# Antibody Fv design against a putative arachnid Tangerin

The target is a putative Tangerin from Arachnida, possibly a single domain of it.

Target sequence: MCRALRAHAGNQAEEDRCMQRWFALVNEKNALIRRQMQLNLLEKEQDLERRCEMLNRELRDALQLQDWQKTDAQRDREALLLDELVALVDKRDELVQHLDSQEKAIEEDEMMALATRRQRLQPAQERPNCRLQ

Starting Fv, numbered sequentially along each chain: VH: EVQLQESGPSLVKPSQTLSLTCSVTGDSSSSDIWSWIRKFPGNKLEYMGYIIYVGGARYHPSLKSRISITRDTSKNQHYLQLSSVTTEDTATYYCANISRHYWGEGTLVTVSA VL: DIVLTQSPATLSVTPGDSVSLSCRASQSVSNSLHWYQQKSHESPRLLIKYATLSLSGIPSRFSGSGSGTDFTLSINSVETEDFGMYFCQQSRSSPRTFGGGTKLEIK

Structure prediction before any mutation:
Amino acid sequence: MCRALRAHAGNQAEEDRCMQRWFALVNEKNALIRRQMQLNLLEKEQDLERRCEMLNRELRDALQLQDWQKTDAQRDREALLLDELVALVDKRDELVQHLDSQEKAIEEDEMMALATRRQRLQPAQERPNCRLQ
Amino acid sequence: EVQLQESGPSLVKPSQTLSLTCSVTGDSSSSDIWSWIRKFPGNKLEYMGYIIYVGGARYHPSLKSRISITRDTSKNQHYLQLSSVTTEDTATYYCANISRHYWGEGTLVTVSA
Amino acid sequence: DIVLTQSPATLSVTPGDSVSLSCRASQSVSNSLHWYQQKSHESPRLLIKYATLSLSGIPSRFSGSGSGTDFTLSINSVETEDFGMYFCQQSRSSPRTFGGGTKLEIK
């Protein structure tokens, strides 16, 4: 993509700039993939939160009965609902940990992008004819 | 941030009921799971059971006949009761929020005649 | 109940050594295995969640690996503050269970 320049003069410098741009594009693509993964994780986390709230409501209703009022089937169902709630809380905790890791990676990608832009914007020592800014 | 503090008697006689209180300070959530864990002499840890915000509790099968975990949301406290104790129940007792990995300081309870 | 077997029971090392602590489960716990550190007269401190995920503030010399039934906590270049008990704990199956612990002590 960035090879549309004069043939002989500055070929080494143009190759270096093309390589740098190619690495920057790869880094930007990887950063976009990470942001998509972060959004997917956030959506899953919100779904798990809603499911936990629904289970809490169902458990609250089931727990209104005193133990002597409950059948064995109702007790078994309560135990299954409790196990499911704990499993959802564990899954949500795992997603939050992954979200924290993705936020750190995205911040690093943004710092790398800023550092790359600052390096490109530094005053060149006099020259080049084919600068893109 | 959440802080947990256990309180209760440090000495209990055999056949009595061990009663401990966990006091919680700081931000709490309706998804928190409050648990009791004990550490025996010899460094063995046992997860005794838990209670969820709405009041449902689940217990380790070996303790089910003599354990009760309850809560008082207005005082931000939850409680452990262990009936018919023996010297084998001597341990350091911790309350914890396992889902957010907060632990109390622990309280040593000795069961002795 | 899922039994977690930790080995070795005691590990005597000099500060600067690198060590690995093992936790083996009697059946698969997938990645639902967590590592705690407990120093004398302190509460347990969570180091690693879900086999490999380090908590914020945990020194980078601690790392976890494994899945299923075989798990390892690695400490790269042990420091004097690292001596104490290390426990694994599974959350895959009820009841949640702990390993018997590994004591890390100064040689």
């Amino acid at each position: 993509m960035c090879r549309a320049l004069r043939a002989h003069a500055g070929n080494q410098a143009e190759e270096d700039r093309c390589m740098q741009r190619w690495f920057a594009l790869v880094n930007e693509k990887n950063a976009l993939i990470r942001r998509q993964m972060q959004l997917n994780l956030l959506e899953k986390e919100q779904d798990l939160e809603r499911r936990c709230e629904m289970l809490n409501r169902e458990l609250r209703d089931a727990l209104q009965l005193q133990d002597w009022q409950k059948t064995d089937a109702q007790r078994d169902r309560e135990a299954l609902l409790l196990d499911e709630l704990v499993a959802l809380v564990d899954k949500r905790d795992e997603l939050v940990q992954h979200l924290d890791s993705q936020e750190k990676a995205i911040e690093e990608d943004e710092m790398m992008a800023l550092a790359t832009r600052r390096q490109r914007l530094q005053p060149a020592q006099e020259r080049p004819n084919c600068r893109l800014q | 941030e959440v802080q947990l503090q256990e309180s209760g008697p440090s000495l209990v006689k055999p056949s009595q009921t061990l009663s401990l209180t966990c006091s919680v300070t700081g931000d709490s959530s309706s998804s928190d799971i409050w648990s009791w864990i004990r550490k025996f002499p010899g460094n063995k840890l046992e997860y005794m059971g838990y209670i969820i915000y709405v009041g449902g509790a689940r217990y380790h099968p070996s303790l089910k006949s003599r354990i009760s975990i309850t809560r008082d949301t207005s005082k931000n406290q939850h409680y452990l009761q262990l009936s018919s104790v023996t010297t084998e129940d001597t341990a350091t007792y911790y309350c914890a929020n396992i889902s957010r990995h907060y632990w109390g300081e622990g309280t040593l309870v000795t069961v002795s005649a | 109940d899922i039994v977690l077997t930790q080995s070795p029971a005691t590990l005597s090392v000099t500060p600067g050594d690198s060590v690995s602590l093992s936790c083996r489960a009697s059946q698969s716990v997938s990645n639902s295995l967590h590592w705690y550190q407990q120093k004398s007269h302190e509460s347990p401190r969570l180091l690693i969640k879900y086999a490999t995920l380090s908590l914020s503030g945990i020194p980078s010399r601690f790392s976890g690996s494994g899945s299923g039934t075989d798990f390892t906590l690695s400490i790269n270049s042990v420091e004097t503050e690292d001596f104490g008990m290390y426990f694994c704990q599974q959350s895959r199956s009820s009841p949640r269970t702990f390993g018997g612990g590994t004591k890390l002590e100064i040689k």

All structures here are predicted, and each effect comes from comparing computed interfaces rather than from measurement.

## Heavy isoleucine 33 to glutamine and tyrosine 53 to arginine

For this variant, the predicted strength of binding shrinks. In the starting design, which serves as the first reference, heavy Ile33 in CDR-H1 rests against target Val86 and Val89, while heavy Tyr53 in CDR-H2 grazes target Arg60. The variant has no reliable pose. A polar amide beside two valines and an arginine near another arginine are both plausible liabilities, but their effects cannot be separated.

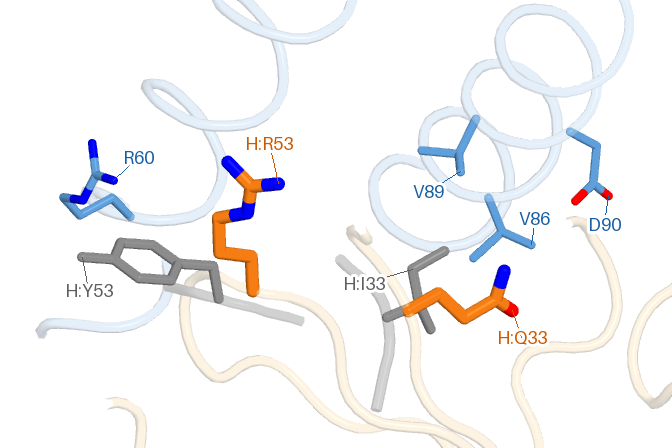
Heavy Ile33 to glutamine and Tyr53 to arginine near target Arg60, Val86, Val89 and Asp90, with old side chains gray, new ones orange and target residues blue. Dashes in these pictures mark polar contacts in a single prediction; a bond that most other predictions lack is treated as absent in the text.

## Heavy serine 99 to histidine

The prediction for histidine here is that binding is up. Heavy Ser99 in CDR-H3 only brushes target Val89 and Asp93. Histidine packs against both and against target Asp90, to which it also forms a hydrogen bond. The longer side chain probably fills space that serine leaves empty, and its polar ring suits the acidic surroundings. This variant becomes the reference.

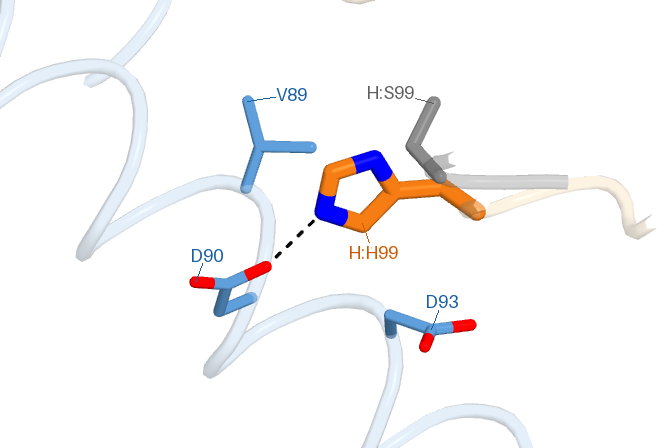
Heavy Ser99 to histidine beside target Val89, Asp90 and Asp93.

## Heavy tyrosine 50 to serine, tyrosine 53 to isoleucine and glycine 56 to asparagine, with light serine 91 to isoleucine

The modelled consequence of these substitutions is greatly weakened binding. Heavy Tyr50 in CDR-H2 covers target Val86 in the reference. The others make only glancing contact: heavy Tyr53 with target Arg60, heavy Gly56 with target Leu63 and Leu82, and light Ser91 with target Asp90. No dependable pose emerges. Losing the ring over Val86 could be responsible, as could crowding where small residues grow.

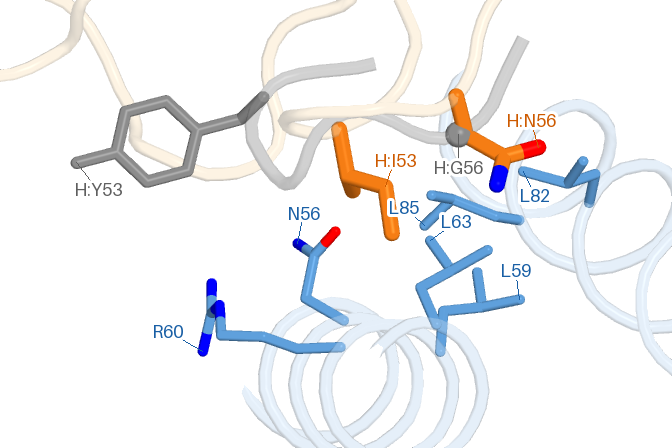
Heavy Tyr53 to isoleucine and Gly56 to asparagine near target Asn56, Leu59, Arg60, Leu63, Leu82 and Leu85.

## Heavy serine 30 to threonine, serine 31 to leucine, arginine 58 to lysine and isoleucine 98 to leucine

In a word, predicted binding with this set is better. Heavy Ser31 in CDR-H1 lies at the fringe of target Val89 and Arg92, whereas leucine settles against target Cys52 and Arg92. Heavy Thr30 retains serine's backbone hydrogen bond to target Asn56. Heavy Lys58 keeps the salt bridge to target Asp83 but gives up arginine's hydrogen bond to the backbone of target Ala79. Neither residue at heavy 98 contacts the target consistently.

The added nonpolar packing at heavy 31 is a plausible explanation, although no variant isolates it. All four substitutions enter the reference.

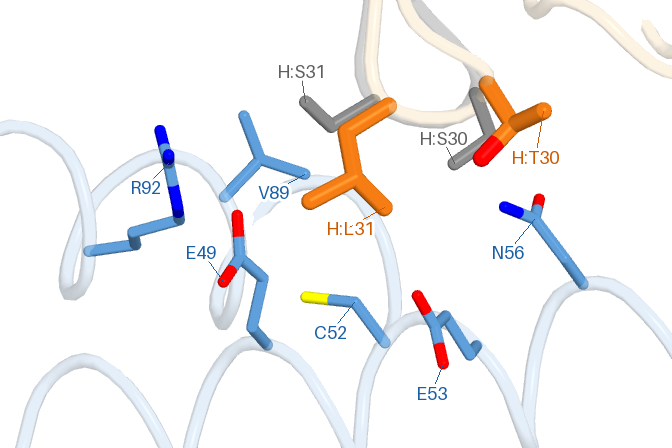
Heavy Ser31 to leucine and Ser30 to threonine near target Glu49, Cys52, Glu53, Asn56, Val89 and Arg92.

## Light leucine 53 to phenylalanine

For binding to the target, this substitution is predicted to be inconsequential. Leucine and phenylalanine at this CDR-L2 position both lie against target Gln97 and His98. The ring fits without finding a new partner, and the reference keeps leucine.

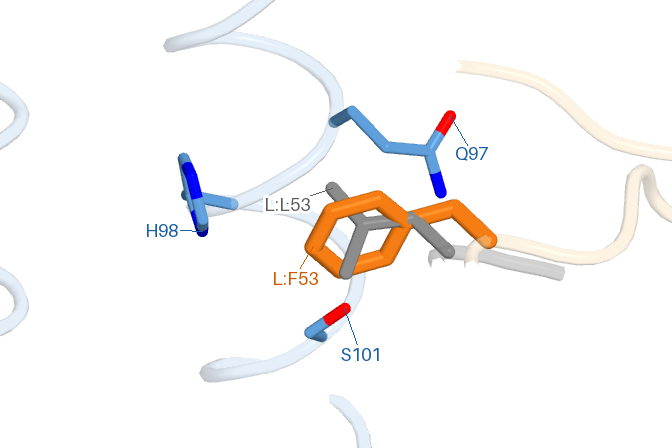
Light Leu53 to phenylalanine beside target Gln97, His98 and Ser101.

## Heavy leucine 31 to asparagine, tyrosine 50 to arginine, isoleucine 52 to arginine and valine 54 to leucine

The model gives this variant severely impaired binding. All four original residues make packing contacts: heavy Leu31 with target Cys52 and Arg92, heavy Tyr50 with target Val86, heavy Ile52 with target Leu82 and Leu85, and heavy Val54 with target Asn56 and Arg60. The variant cannot be placed with confidence. Two arginines facing a hydrophobic patch would be costly to bury, which may explain much of the loss.

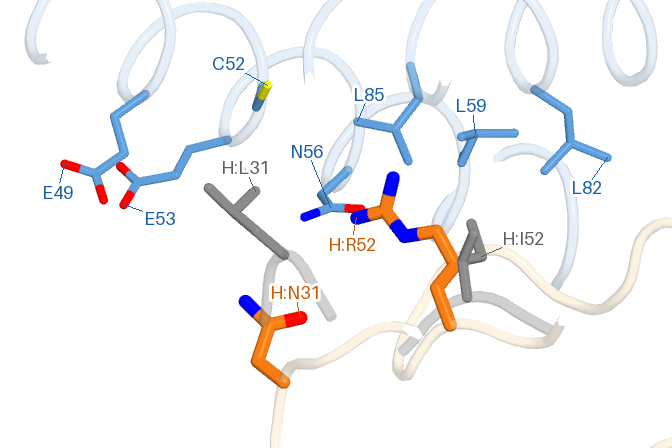
Heavy Leu31 to asparagine and Ile52 to arginine, overlaid on the reference pose near target Cys52, Asn56, Leu82 and Leu85.

## Heavy threonine 30 to serine and leucine 31 to arginine

With this pair, the computed strength of binding shrinks sharply. Heavy Arg31 forms salt bridges with target Glu49 and Glu53, but abandons leucine's contacts with target Cys52 and Arg92. The backbone hydrogen bond from heavy 30 to target Asn56 also disappears. Since serine made that bond in an earlier reference, arginine is the likelier cause. Its salt bridges, probably exposed to water, seem a poor exchange for close packing.

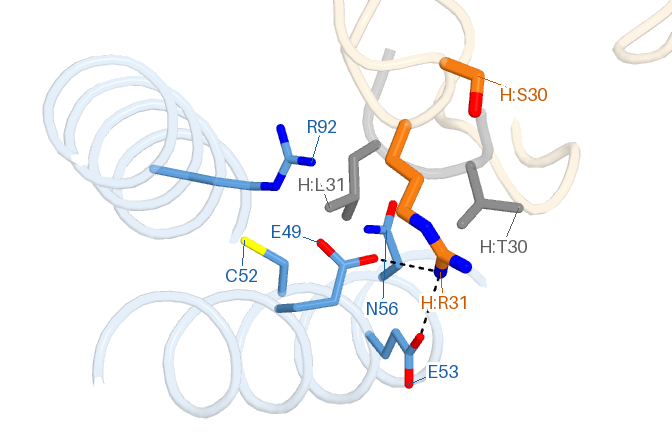
Heavy Leu31 to arginine and Thr30 to serine near target Glu49, Cys52, Glu53, Asn56 and Arg92.

## Heavy tyrosine 50 to lysine, with light lysine 49 to threonine

The call for this variant is that predicted binding is far down. In the reference, heavy Tyr50 covers target Val86, and light Lys49, a framework residue, pairs with target Asp93 and leans on target Gln97. The modelled pose becomes unreliable. One substitution brings a charge to a nonpolar surface and the other removes a charge from an acidic one, so either could do harm.

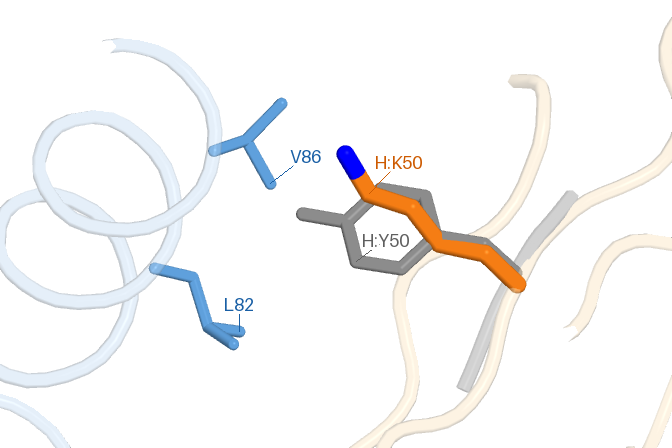
Heavy Tyr50 to lysine, overlaid on the reference pose beside target Leu82 and Val86.

## Heavy threonine 30 to glutamine, with light tyrosine 50 to arginine

The expected consequence of this pair is much weaker binding. Light Tyr50 in CDR-L2 packs against target Asp93 and Glu94, with hydrogen bonds to Asp93 and the backbone of target Asp90. Arginine holds no stable contact despite these acidic neighbors, and heavy Gln30 loses the bond to target Asn56.

The pose also moves, separating heavy Leu31 from target Arg92, heavy His99 from target Asp93, and light Asn31 from target Glu94. Complementary charge apparently cannot replace the tyrosine's fit, though the heavy substitution may share the blame.

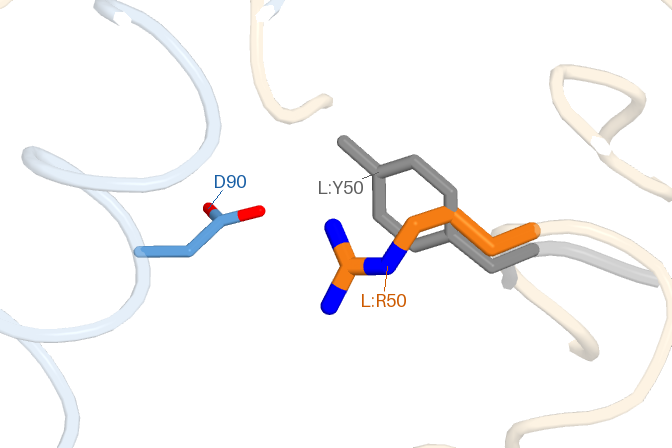
Light Tyr50 to arginine near target Asp90, with the old binder overlaid on the new pose.

## Heavy isoleucine 52 to valine, with light leucine 53 to phenylalanine

Summed up in a word, modelled binding is better. Heavy Val52 in CDR-H2 preserves isoleucine's packing against target Leu82 and Leu85. Light Phe53 keeps the contacts with target Gln97 and His98 and now reaches target Ser101 too. Phenylalanine alone made little difference, so the gain appears to need valine, either by itself or in combination. The smaller side chain may let the Fv seat differently. Both substitutions join the reference.

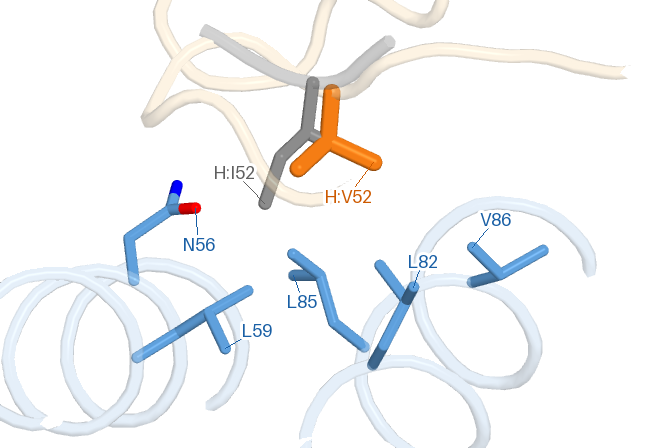
Heavy Ile52 to valine near target Asn56, Leu59, Leu82, Leu85 and Val86.

## Light phenylalanine 53 to threonine

For target binding, threonine here is predicted to be very harmful. It touches target Gln97 and adds a hydrogen bond to it, but loses phenylalanine's contacts with target His98 and Ser101. Elsewhere, heavy Tyr50 leaves target Leu82, light Asn31 loses its hydrogen bond to target Glu94, and the salt bridge from light Lys49 to target Asp93 breaks. A large nonpolar side chain here, whether leucine or phenylalanine, seems to steady the wider interface.

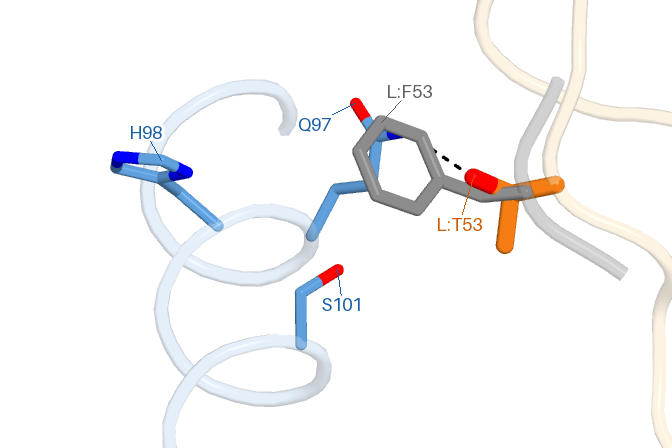
Light Phe53 to threonine beside target Gln97, His98 and Ser101.

## Heavy isoleucine 33 to leucine

The model reports essentially unaltered binding for this substitution. Leucine stays on target Val86 but lacks isoleucine's contact with target Val89. Hydrophobic character may matter more here than exact branching. Isoleucine remains in the reference.

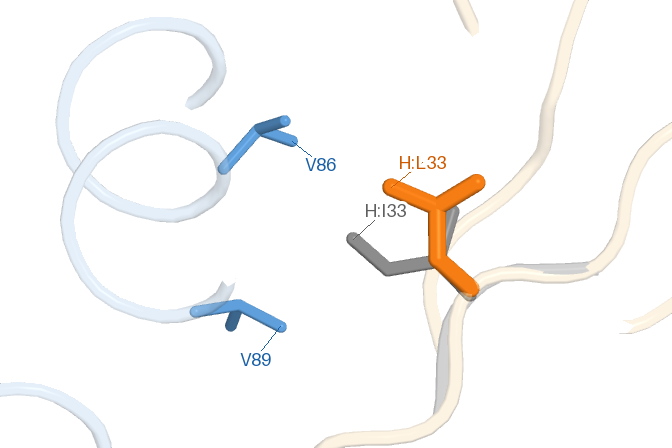
Heavy Ile33 to leucine beside target Val86 and Val89.

## Heavy histidine 99 to methionine

For the methionine variant, the predicted strength of binding persists. Histidine's hydrogen bond to target Asp90 is gone, but methionine packs against target Val89, Asp90 and Asp93. Filling this space can apparently stand in for the polar bond. The reference keeps histidine.

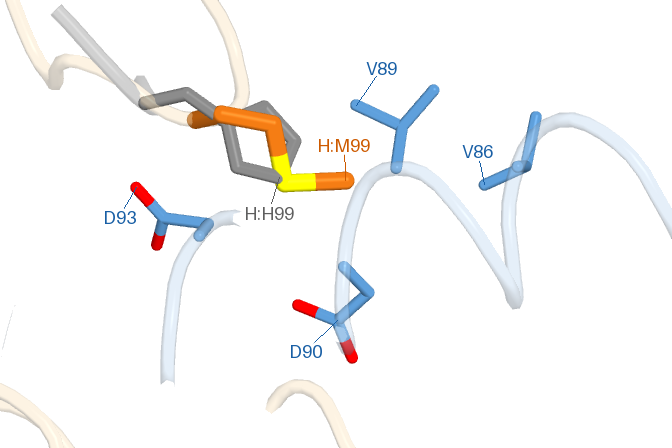
Heavy His99 to methionine near target Val86, Val89, Asp90 and Asp93.

## Heavy lysine 58 to histidine

The prediction for this substitution is that binding is flat. Heavy Lys58 in CDR-H2 forms a salt bridge with target Asp83, whereas histidine merely skims target Leu82. The bridge therefore seems to contribute little, perhaps because water competes for it. Lysine is retained.

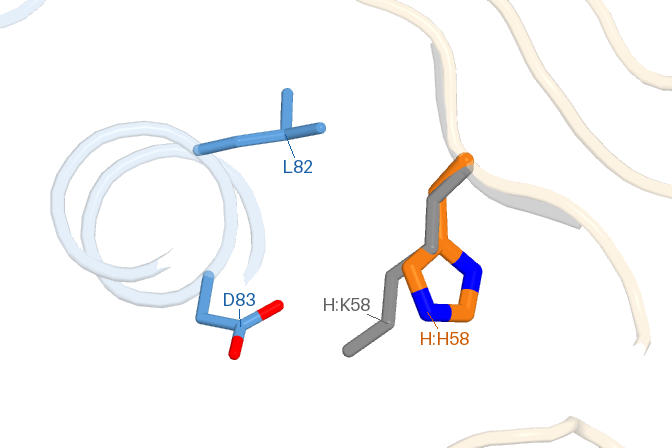
Heavy Lys58 to histidine beside target Leu82 and Asp83.

## Heavy leucine 31 to tyrosine, with light tyrosine 50 to histidine

The computed consequence of this pair is weakened binding. Heavy Tyr31 keeps the contact with target Cys52 but trades target Arg92 for Glu49, packing against it and bonding to its backbone. Light Tyr50 spans target Asp93, Glu94 and Gln97, with a hydrogen bond to Asp93. Histidine packs only against Glu94 and bonds to Gln97 instead.

Heavy Tyr50 also slips off target Leu82, and light Phe53 off target Ser101. The new hydrogen bonds seem not to repay the lost contacts, but neither substitution is tested alone.

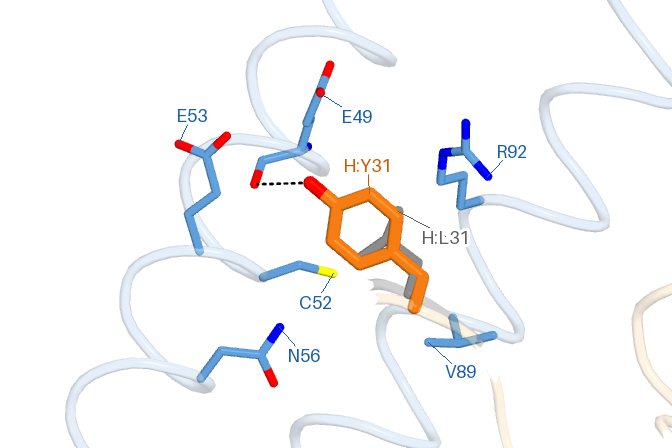
Heavy Leu31 to tyrosine near target Glu49, Cys52, Glu53, Asn56, Val89 and Arg92.

## Heavy histidine 99 to asparagine

In a word, the predicted effect of asparagine is neutral. It gives up histidine's packing on target Val89, but hydrogen bonds to both target Asp90 and Asp93 and still lies against the latter. Heavy Leu31 picks up Val89. These changes appear to balance, and histidine stays.

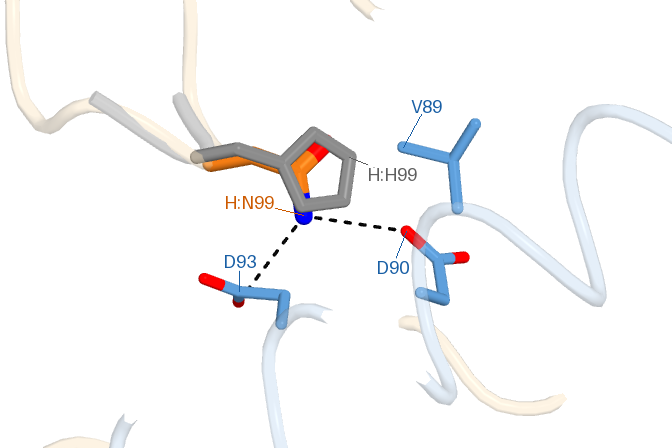
Heavy His99 to asparagine beside target Val89, Asp90 and Asp93.

## Heavy isoleucine 33 to phenylalanine and tyrosine 50 to valine

For binding to the target, this pair is predicted to be harmful. Heavy Phe33 adds target Leu85 to isoleucine's contacts with target Val86 and Val89, but heavy Val50 loses tyrosine's hold on target Leu82 and Val86. Heavy His99 switches its hydrogen bond from target Asp90 to Asp93. Light Arg92 gains a salt bridge to target Glu94, while light Asn31 and Lys49 lose their bonds to target Glu94 and Asp93, respectively. A ring at heavy 33 does not appear to replace the one at heavy 50.

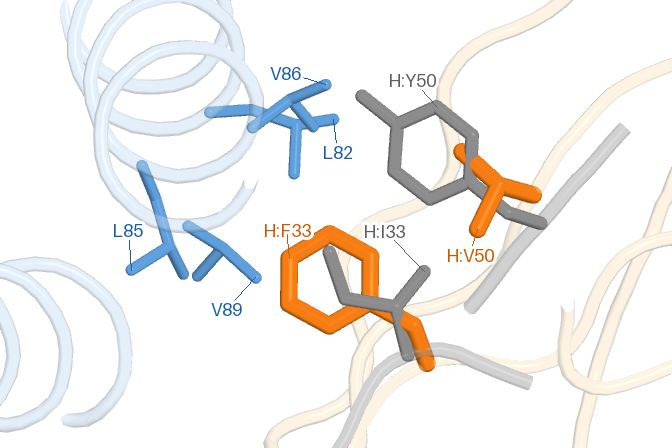
Heavy Ile33 to phenylalanine and Tyr50 to valine near target Leu82, Leu85, Val86 and Val89.

## The resulting design

The best design overall is the reference established by heavy Val52 and light Phe53, which also carries heavy Thr30, Leu31, Lys58, Leu98 and His99. Its predicted binding is far better than that of the starting Fv, with moderate confidence in the modelled interface.

Final sequence: VH: EVQLQESGPSLVKPSQTLSLTCSVTGDSSTLDIWSWIRKFPGNKLEYMGYIVYVGGAKYHPSLKSRISITRDTSKNQHYLQLSSVTTEDTATYYCANLHRHYWGEGTLVTVSA VL: DIVLTQSPATLSVTPGDSVSLSCRASQSVSNSLHWYQQKSHESPRLLIKYATFSLSGIPSRFSGSGSGTDFTLSINSVETEDFGMYFCQQSRSSPRTFGGGTKLEIK

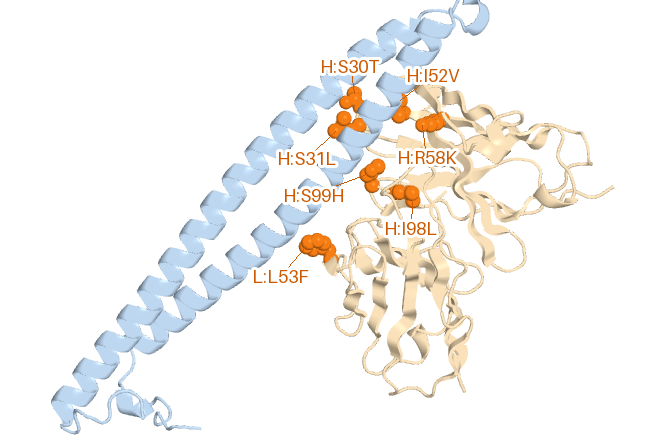
The final complex, with the target pale blue, the binder pale orange and side chains that differ from the start as orange spheres.

## What this target wants from a binder

The predictions favor nonpolar cover for the helical patch formed by target Leu82, Leu85, Val86 and Val89: isoleucine or leucine at heavy 33, tyrosine at heavy 50 and valine at heavy 52. Every variant that replaces heavy Tyr50 fares worse, although each carries other substitutions too. Nearby, the favored arrangement has heavy Leu31 against target Cys52 and Arg92, the backbone of heavy 30 bonded to target Asn56, and heavy Val54 against target Asn56, Leu59 and Arg60.

Along the acidic stretch, the best model pairs light Arg96 with target Asp90, light Lys49 with target Asp93 and light Asn31 with target Glu94, while light Tyr50 spans target Asp93, Glu94 and Gln97. Heavy 99 does best with more reach than serine offers, and histidine, methionine and asparagine serve about equally. Light 53 calls for a large hydrophobic side chain against target Gln97 and His98. The salt bridge from heavy 58 to target Asp83 appears optional.

The predictions argue against bringing charged or polar side chains onto the hydrophobic patch, against a small polar residue at light 53, and against giving up established packing for a new salt bridge or hydrogen bond.